# A helical minibinder on the lactose-specific IIa component

The surface this binder covers is built from helices and mixes exposed methionines, leucines and isoleucines with histidines and charged side chains. It belongs to the lactose-specific IIa component of a phosphotransferase (PTS) system from the Terrabacteria group.

Target sequence: MREEDYQISFEIIATAGDSKGYSMDAICDARKGDFESANEKLKEANQRLLQAHELQTDMIAKEAGGEQVPVNIILIHSQDHLTMANVAEELAEEMILLYKTIADLKTEIEEIKKKI

Starting binder, 73 residues: MSFKEKVDALMKMVEARMKYSKEVIEIMEEYVEEHSDDSEEFLKMYKKFVEEQKEDYKELESLYEDLKKMRAI

The two are predicted to dock like this:
């Protein structure tokens, strides 16, 4: 295996890992009620995920053009990281919305209490 | 979709992901025990993958607990 073949896979792993970290941090911010920061981190997670997908797309394009792309355990592992990052981003998006709904309901309850 | 219906849907998805992750971890740990004479380099890498999968499982557990708390509201 050429070192070049591993470098792309490690870059996917690192970029997907960054995305997942942003997604998990975004959930943490939403839990604390910091929705502005949560949404900013979700945007960062999405951008890192797009970058990781671009690396994968480049490899797919090379193979479609007739270049052999070696399949190895590190490449397979990189795909697992990409999948975990995708799932984390989707969960983070939904978790942020749920936490926002809770915060909005608490505000409405306080407004109702003032009228009573 | 109501708030509790959304929470229930996400709990089911996280629970399914946790079940999958737990099954994968069990298979990987059994492999390590049965093939301790594989190359040192391969086993080191494989054990690292096992630890990463376990960390993912712990994160899923934390999300599940968050959802349980939301459901109780």
């Amino acid at each position: 295996m050429r070192e070049e073949d591993y470098q792309i896979s490690f870059e996917i792993i690192a970029t997907a890992g960054d995305s997942k970290g942003y997604s998990m941090d975004a959930i943490c911010d939403a839990r604390k009620g910091d929705f502005e920061s949560a949404n900013e981190k979700l945007k960062e997670a999405n951008q890192r995920l797009l970058q990781a997908h671009e690396l994968q797309t480049d490899m797919i394009a090379k193979e479609a053009g007739g270049e052999q792309v070696p399949v190895n355990i590190i490449l397979i592992h990189s795909q697992d990281h990409l999948t975990m990052a995708n799932v984390a981003e989707e969960l983070a998006e939904e978790m942020i919305l749920l936490y926002k709904t809770i915060a909005d309901l608490k505000t409405e309850i306080e407004e109702i209490k003032k009228k009573i | 979709m109501s708030f509790k219906e959304k929470v229930d849907a996400l709990m089911k998805m996280v629970e399914a992901r946790m079940k999958y992750s737990k099954e994968v971890i069990e298979i990987m740990e059994e492999y390590v025990e049965e093939h301790s004479d594989d190359s040192e380099e391969f086993l080191k890498m494989y054990k690292k993958f096992v630890e990463e999968q376990k960390e993912d499982y712990k994160e899923l557990e934390s999300l599940y607990e968050d959802l349980k708390k939301m459901r109780a509201i």

The binder's first helix lies against target Leu91, Glu94 and Leu98. Its second runs from target Ile74 and His77, past Lys20 and Met24, to Met95, Tyr99 and Ile102. All structures and effects on binding described here are computed, not measured. Each mutant is made from the running best, initially the starting design, and compared with it.

## The first helix at target Glu94 and Leu98

V7A is predicted to be strongly affinity-reducing. Binder Val7 rests against target Leu98, and with alanine there the complex cannot be modelled with confidence. Losing valine's two methyl groups probably leaves a gap against the leucine, and Val7 stays.

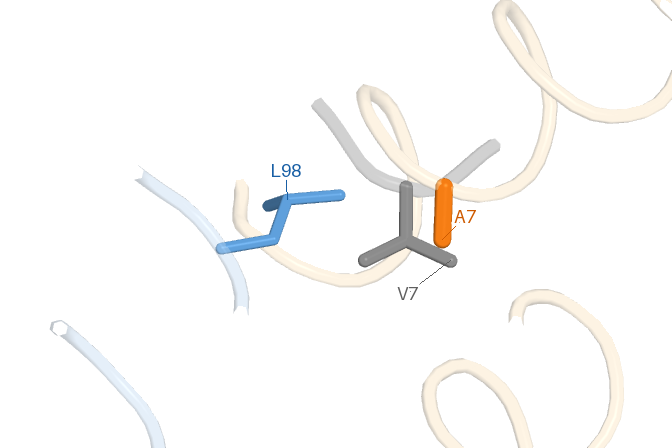
V7A beside target Leu98, with the old side chain in gray, the new one in orange and the target in blue. Dashes in these pictures mark polar contacts in a single prediction; a bond that most other predictions lack is treated as absent in the text.

For the double mutant L10A and Q53V, predicted affinity is far lower than for the running best. Binder Leu10 lies against target Glu94, while binder Gln53 only grazes target Asp80. The mutant has no reliable placement to inspect, so the loss cannot be assigned to either mutation. Both are dropped.

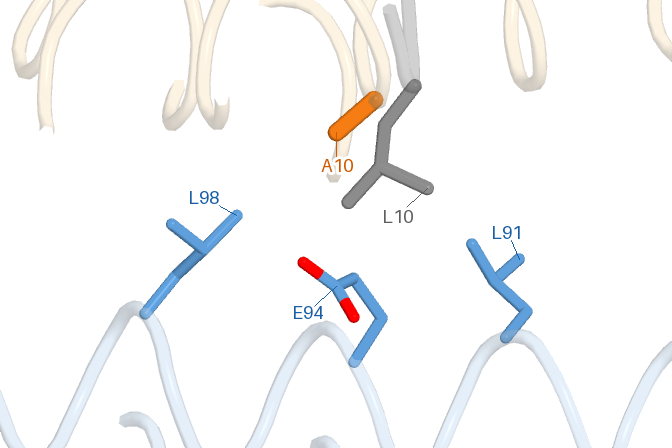
L10A with target Leu91, Glu94 and Leu98.

## The polar patch around target Lys20

E52K together with D56E greatly weakens predicted binding. Binder Glu52 hydrogen-bonds to target His77 and His81, and binder Asp56 forms a salt bridge with target Lys20 while touching Met84. Lysine cannot accept hydrogen bonds as a carboxylate does, and glutamate may overshoot where aspartate fits. Either could matter, but the mutant's docking is too uncertain to tell, and the starting design stands.

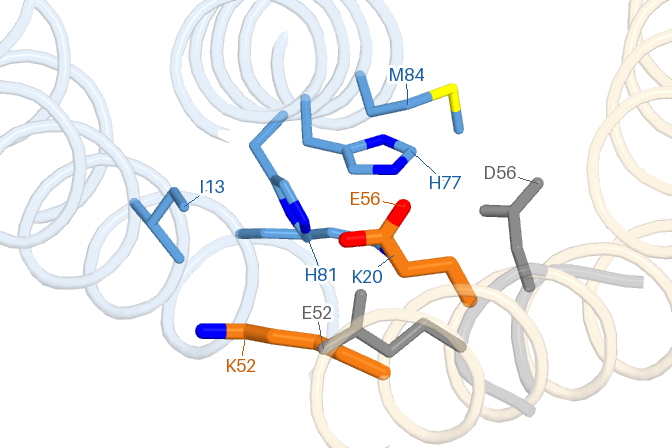
E52K and D56E with target Lys20, His77, His81 and Met84.

The pair M28E and E59D is computed to be affinity-enhancing. Binder position 28 has no stable target contact before or after. Asp59 keeps the glutamate's salt bridge to target Lys20 and its contact with Met24, and now also packs against Lys20. Binder Glu52, Leu60 and Leu63 gain packing on target His81, Met84 and Leu91, respectively. The shorter acid may let the helix settle closer, though M28E could also contribute. Both mutations enter the running best.

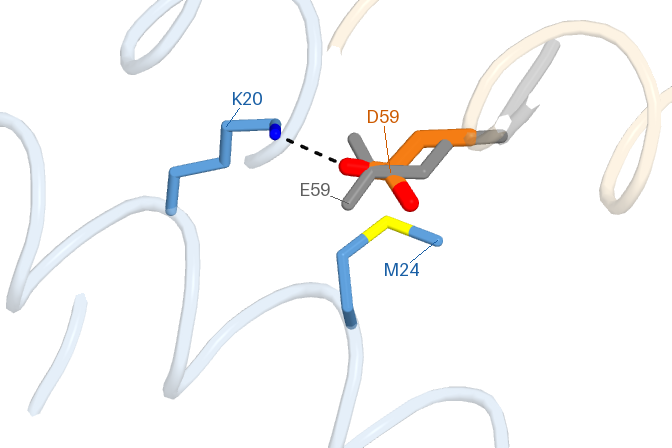
E59D with target Lys20 and Met24.

## Packing around target Leu98 and His77

The mutant carrying K6R and V7A has lower predicted affinity than the running best. Binder Lys6 forms a salt bridge with target Glu94 and lies along Leu98, and arginine does both. Ala7, however, hardly reaches Leu98. Contact with target Met95 also passes from binder Met70 to Leu63. Given its earlier result alone, V7A is the likelier cause, and neither mutation is kept.

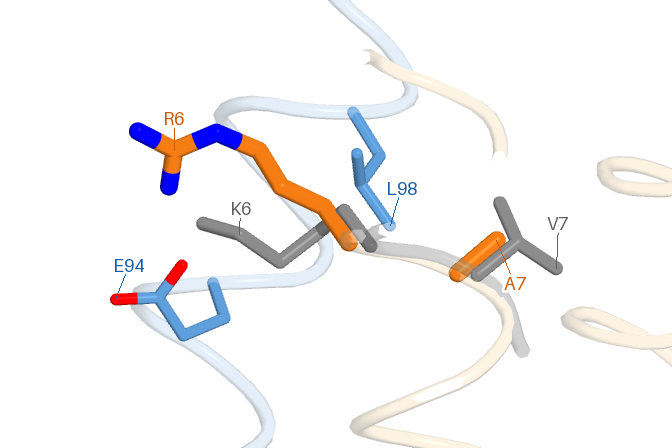
K6R and V7A with target Glu94 and Leu98.

Q53V has essentially no effect on predicted binding. Binder Gln53 only brushes target Asp80, and valine makes no lasting contact, so little seems to be at stake. This points to L10A as the probable trouble in the earlier pair, although the background has since changed. Gln53 stays.

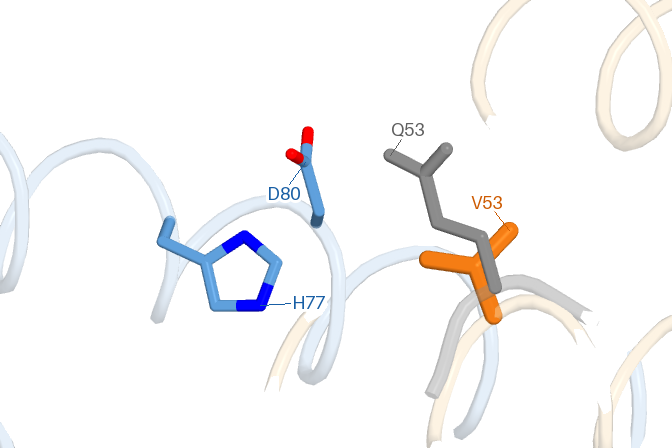
Q53V with target His77 and Asp80.

M70V is modelled as affinity-reducing. Binder Met70 spreads across target Met95, Leu98, Tyr99 and Ile102, whereas valine reaches only Tyr99 and Ile102. Binder Lys6 also loses its packing against Leu98. A short, branched side chain apparently cannot cover this broad hydrophobic patch as flexible methionine does, and Met70 is retained.

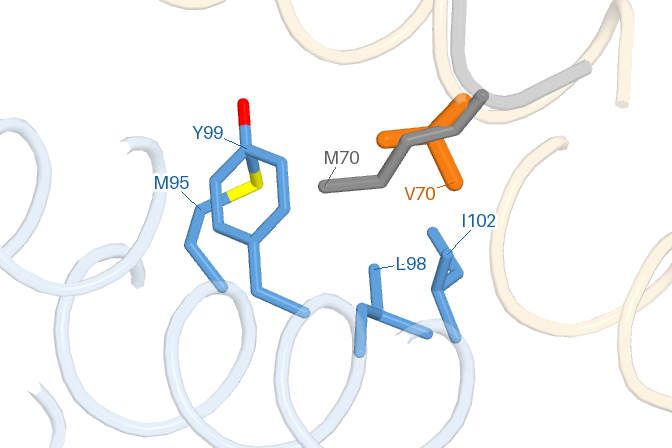
M70V with target Met95, Leu98, Tyr99 and Ile102.

With F49Q, expected affinity falls below that of the running best. The ring of binder Phe49 sits against target Ile74 and His77, and glutamine keeps only the histidine. Binder Met45 also leaves Ile74, and binder Asp56 and Leu60 leave target Met84. The ring, which stays, may therefore help seat several turns of the second helix.

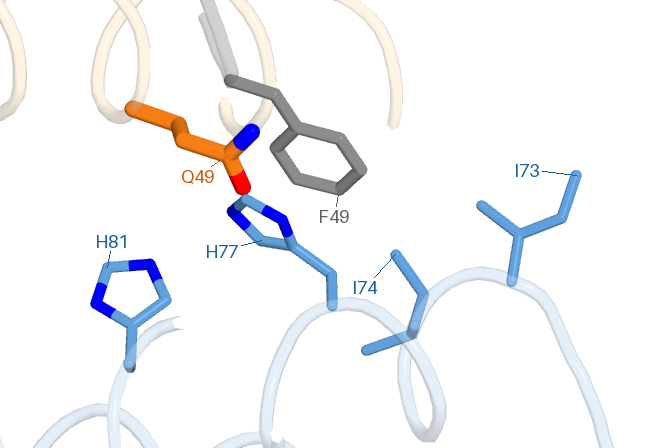
F49Q with target Ile73, Ile74, His77 and His81.

## Both helices around target Leu91, Glu94 and Met95

K6I combined with R17K sharply weakens modelled binding. Binder Ile6 still touches target Leu98 but has no charge to pair with Glu94, and binder Leu10 loses Glu94 as well. Neither arginine nor lysine at binder position 17 holds a steady contact. The missing salt bridge is a plausible cause, though this pair does not isolate it, and both mutations are discarded.

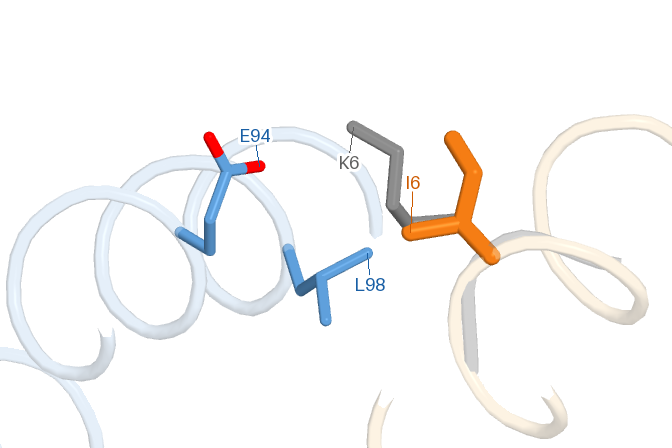
K6I with target Glu94 and Leu98.

K6Y with D59E is predicted to be strongly affinity-reducing. The first removes the charge facing target Glu94, and the second restores the longer acid opposite target Lys20 and Met24. No dependable arrangement of the complex emerges, so the new contacts are unknown. The running best is unchanged.

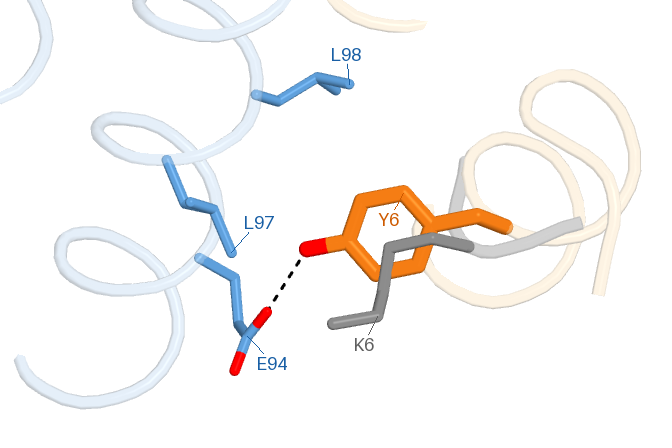
K6Y with target Glu94, Leu97 and Leu98.

The L63K mutant is similar to the running best in predicted affinity. Binder Leu63 contacts target Met24, Ile27 and Leu91, and lysine keeps these and adds Met95, presumably using the hydrocarbon part of its side chain. Binder Tyr46 gains target Ile73, but binder Asp66 and Met70 lose Met95, and Asp66 loses its hydrogen bond to target Tyr99. The gains and losses appear to cancel, and Leu63 remains.

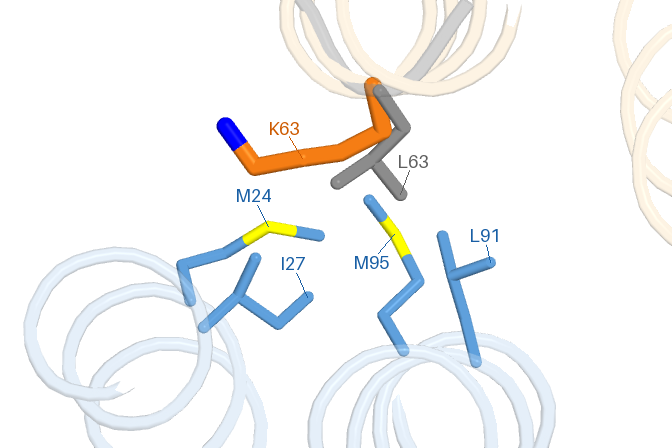
L63K with target Met24, Ile27, Leu91 and Met95.

K6Y alone weakens predicted binding. Tyrosine preserves the packing against target Leu98 but replaces the salt bridge to Glu94 with a hydrogen bond, and binder Phe3 loses target Thr101. As with isoleucine, a neutral side chain seems a poor substitute for the positive charge, and Lys6 stays. The loss is smaller than it is with D59E added, suggesting that Asp59 is useful in its own right.

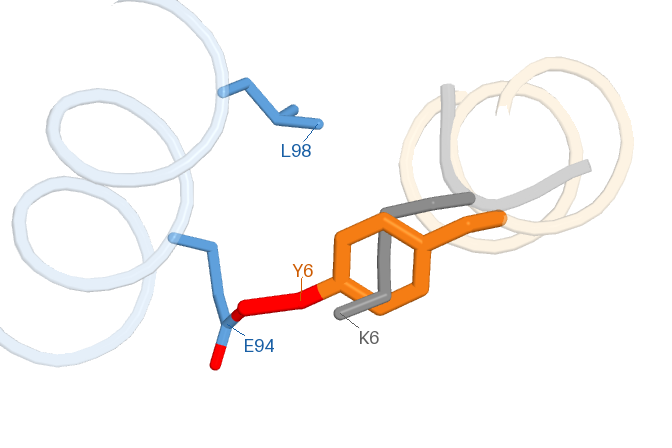
K6Y with target Glu94 and Leu98.

R17K with K19G is computed to be about affinity-neutral. Neither binder position has a stable target contact beforehand. Afterwards Lys17 just skims target Val87, while Gly19 still has no steady partner. The pair is not adopted, but its tolerance strengthens the suspicion that K6I is behind the large loss seen with K6I and R17K.

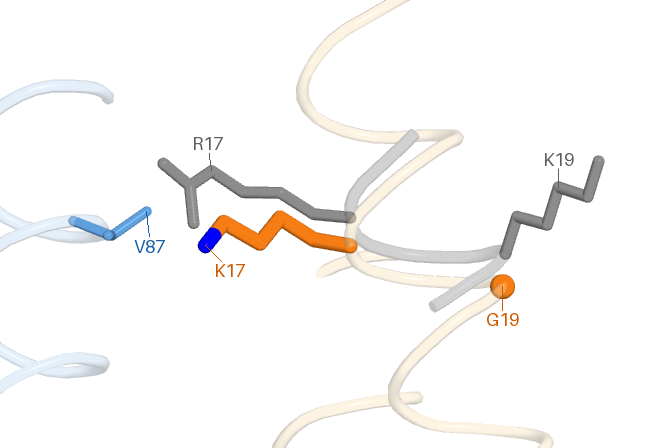
R17K and K19G with target Val87.

## The binder's C-terminal region at target Tyr99 and Ile102

For I73L, predicted affinity is much the same as for the running best. This binder residue sits in the terminal loop and touches target Ile102 as either isomer. Rearranging the same hydrophobic bulk seems to offer nothing new, and the mutation is not carried forward.

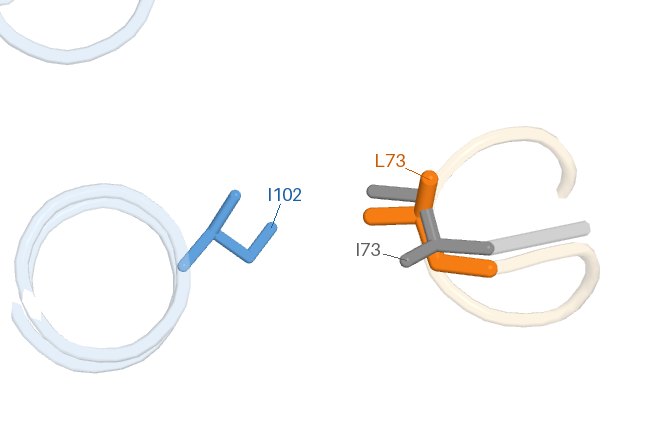
I73L with target Ile102.

D66Q improves predicted binding. Binder Asp66 forms a salt bridge with target Arg31, touches Met95 and hydrogen-bonds to Tyr99. Glutamine gives up the salt bridge and keeps the rest. Binder Tyr46 gains target Ile73, and contact with Met95 shifts from binder Met70 to Leu63. A longer, neutral amide may sit more comfortably beside methionine and tyrosine, but similar shifts accompany L63K without benefit, so the contacts explain the gain only partly. D66Q joins the running best.

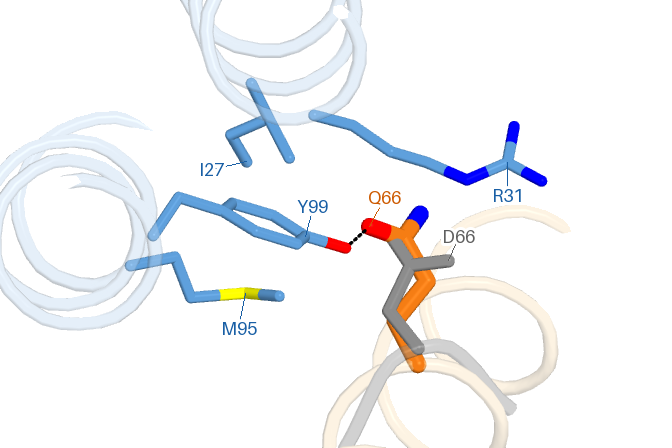
D66Q with target Ile27, Arg31, Met95 and Tyr99.

S21N together with I73W is modelled as affinity-enhancing. Binder position 21 makes no persistent target contact as either residue. Trp73 keeps the isoleucine's contact with target Ile102 and extends onto Leu105 and Lys106. On the first helix, binder Leu10 gains target Leu91, and binder Arg17 now forms a salt bridge with target Asp80 and lies against Met84. The indole's wider reach is an attractive explanation, but Asn21 is about a turn from Arg17 and could act indirectly, so the credit cannot be divided. Both are kept.

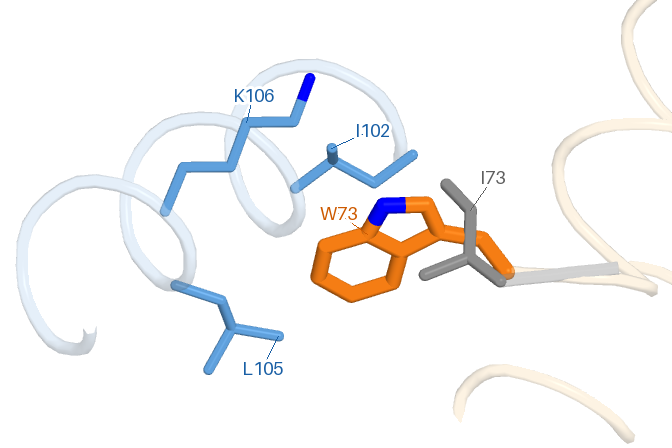
I73W with target Ile102, Leu105 and Lys106.

## The interface as a whole

The best design overall carries S21N, M28E, E59D, D66Q and I73W. It is predicted to bind far better than the starting design, and its interface is modelled with confidence.

Final binder: MSFKEKVDALMKMVEARMKYNKEVIEIEEEYVEEHSDDSEEFLKMYKKFVEEQKEDYKDLESLYEQLKKMRAW

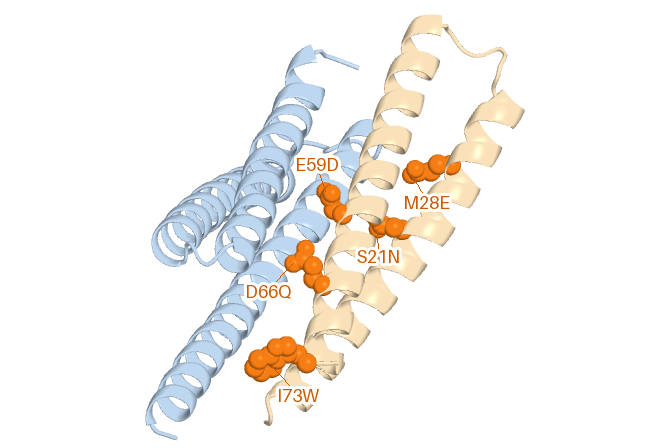
The final complex, with the target in pale blue, the binder in pale orange and the side chains that differ from the start as orange spheres.

The predictions favor a binder that covers the hydrophobic patches at both ends of this site. That means valine at binder position 7 against target Leu98, a long methionine at 70 across Leu98, Tyr99 and Ile102, and an aromatic ring at 49 against Ile74 and His77. Leucine at binder position 10 probably matters too. Tryptophan at 73 extends the covered surface, although its support comes only from a double mutant.

Among polar contacts, they favor a positive side chain at binder position 6 for target Glu94, a short acid at 59 for target Lys20, and neutral glutamine at 66 beside target Met95 and Tyr99, even at the cost of a salt bridge. Binder Glu52 and Asp56 are best left facing the target's histidines and Lys20, while position 53 tolerates valine and position 63 tolerates lysine. The changes to avoid, on these predictions, are shrinking the main hydrophobic side chains or making them polar, removing the charge opposite target Glu94, and reversing the charge at binder position 52 while lengthening the acid at 56.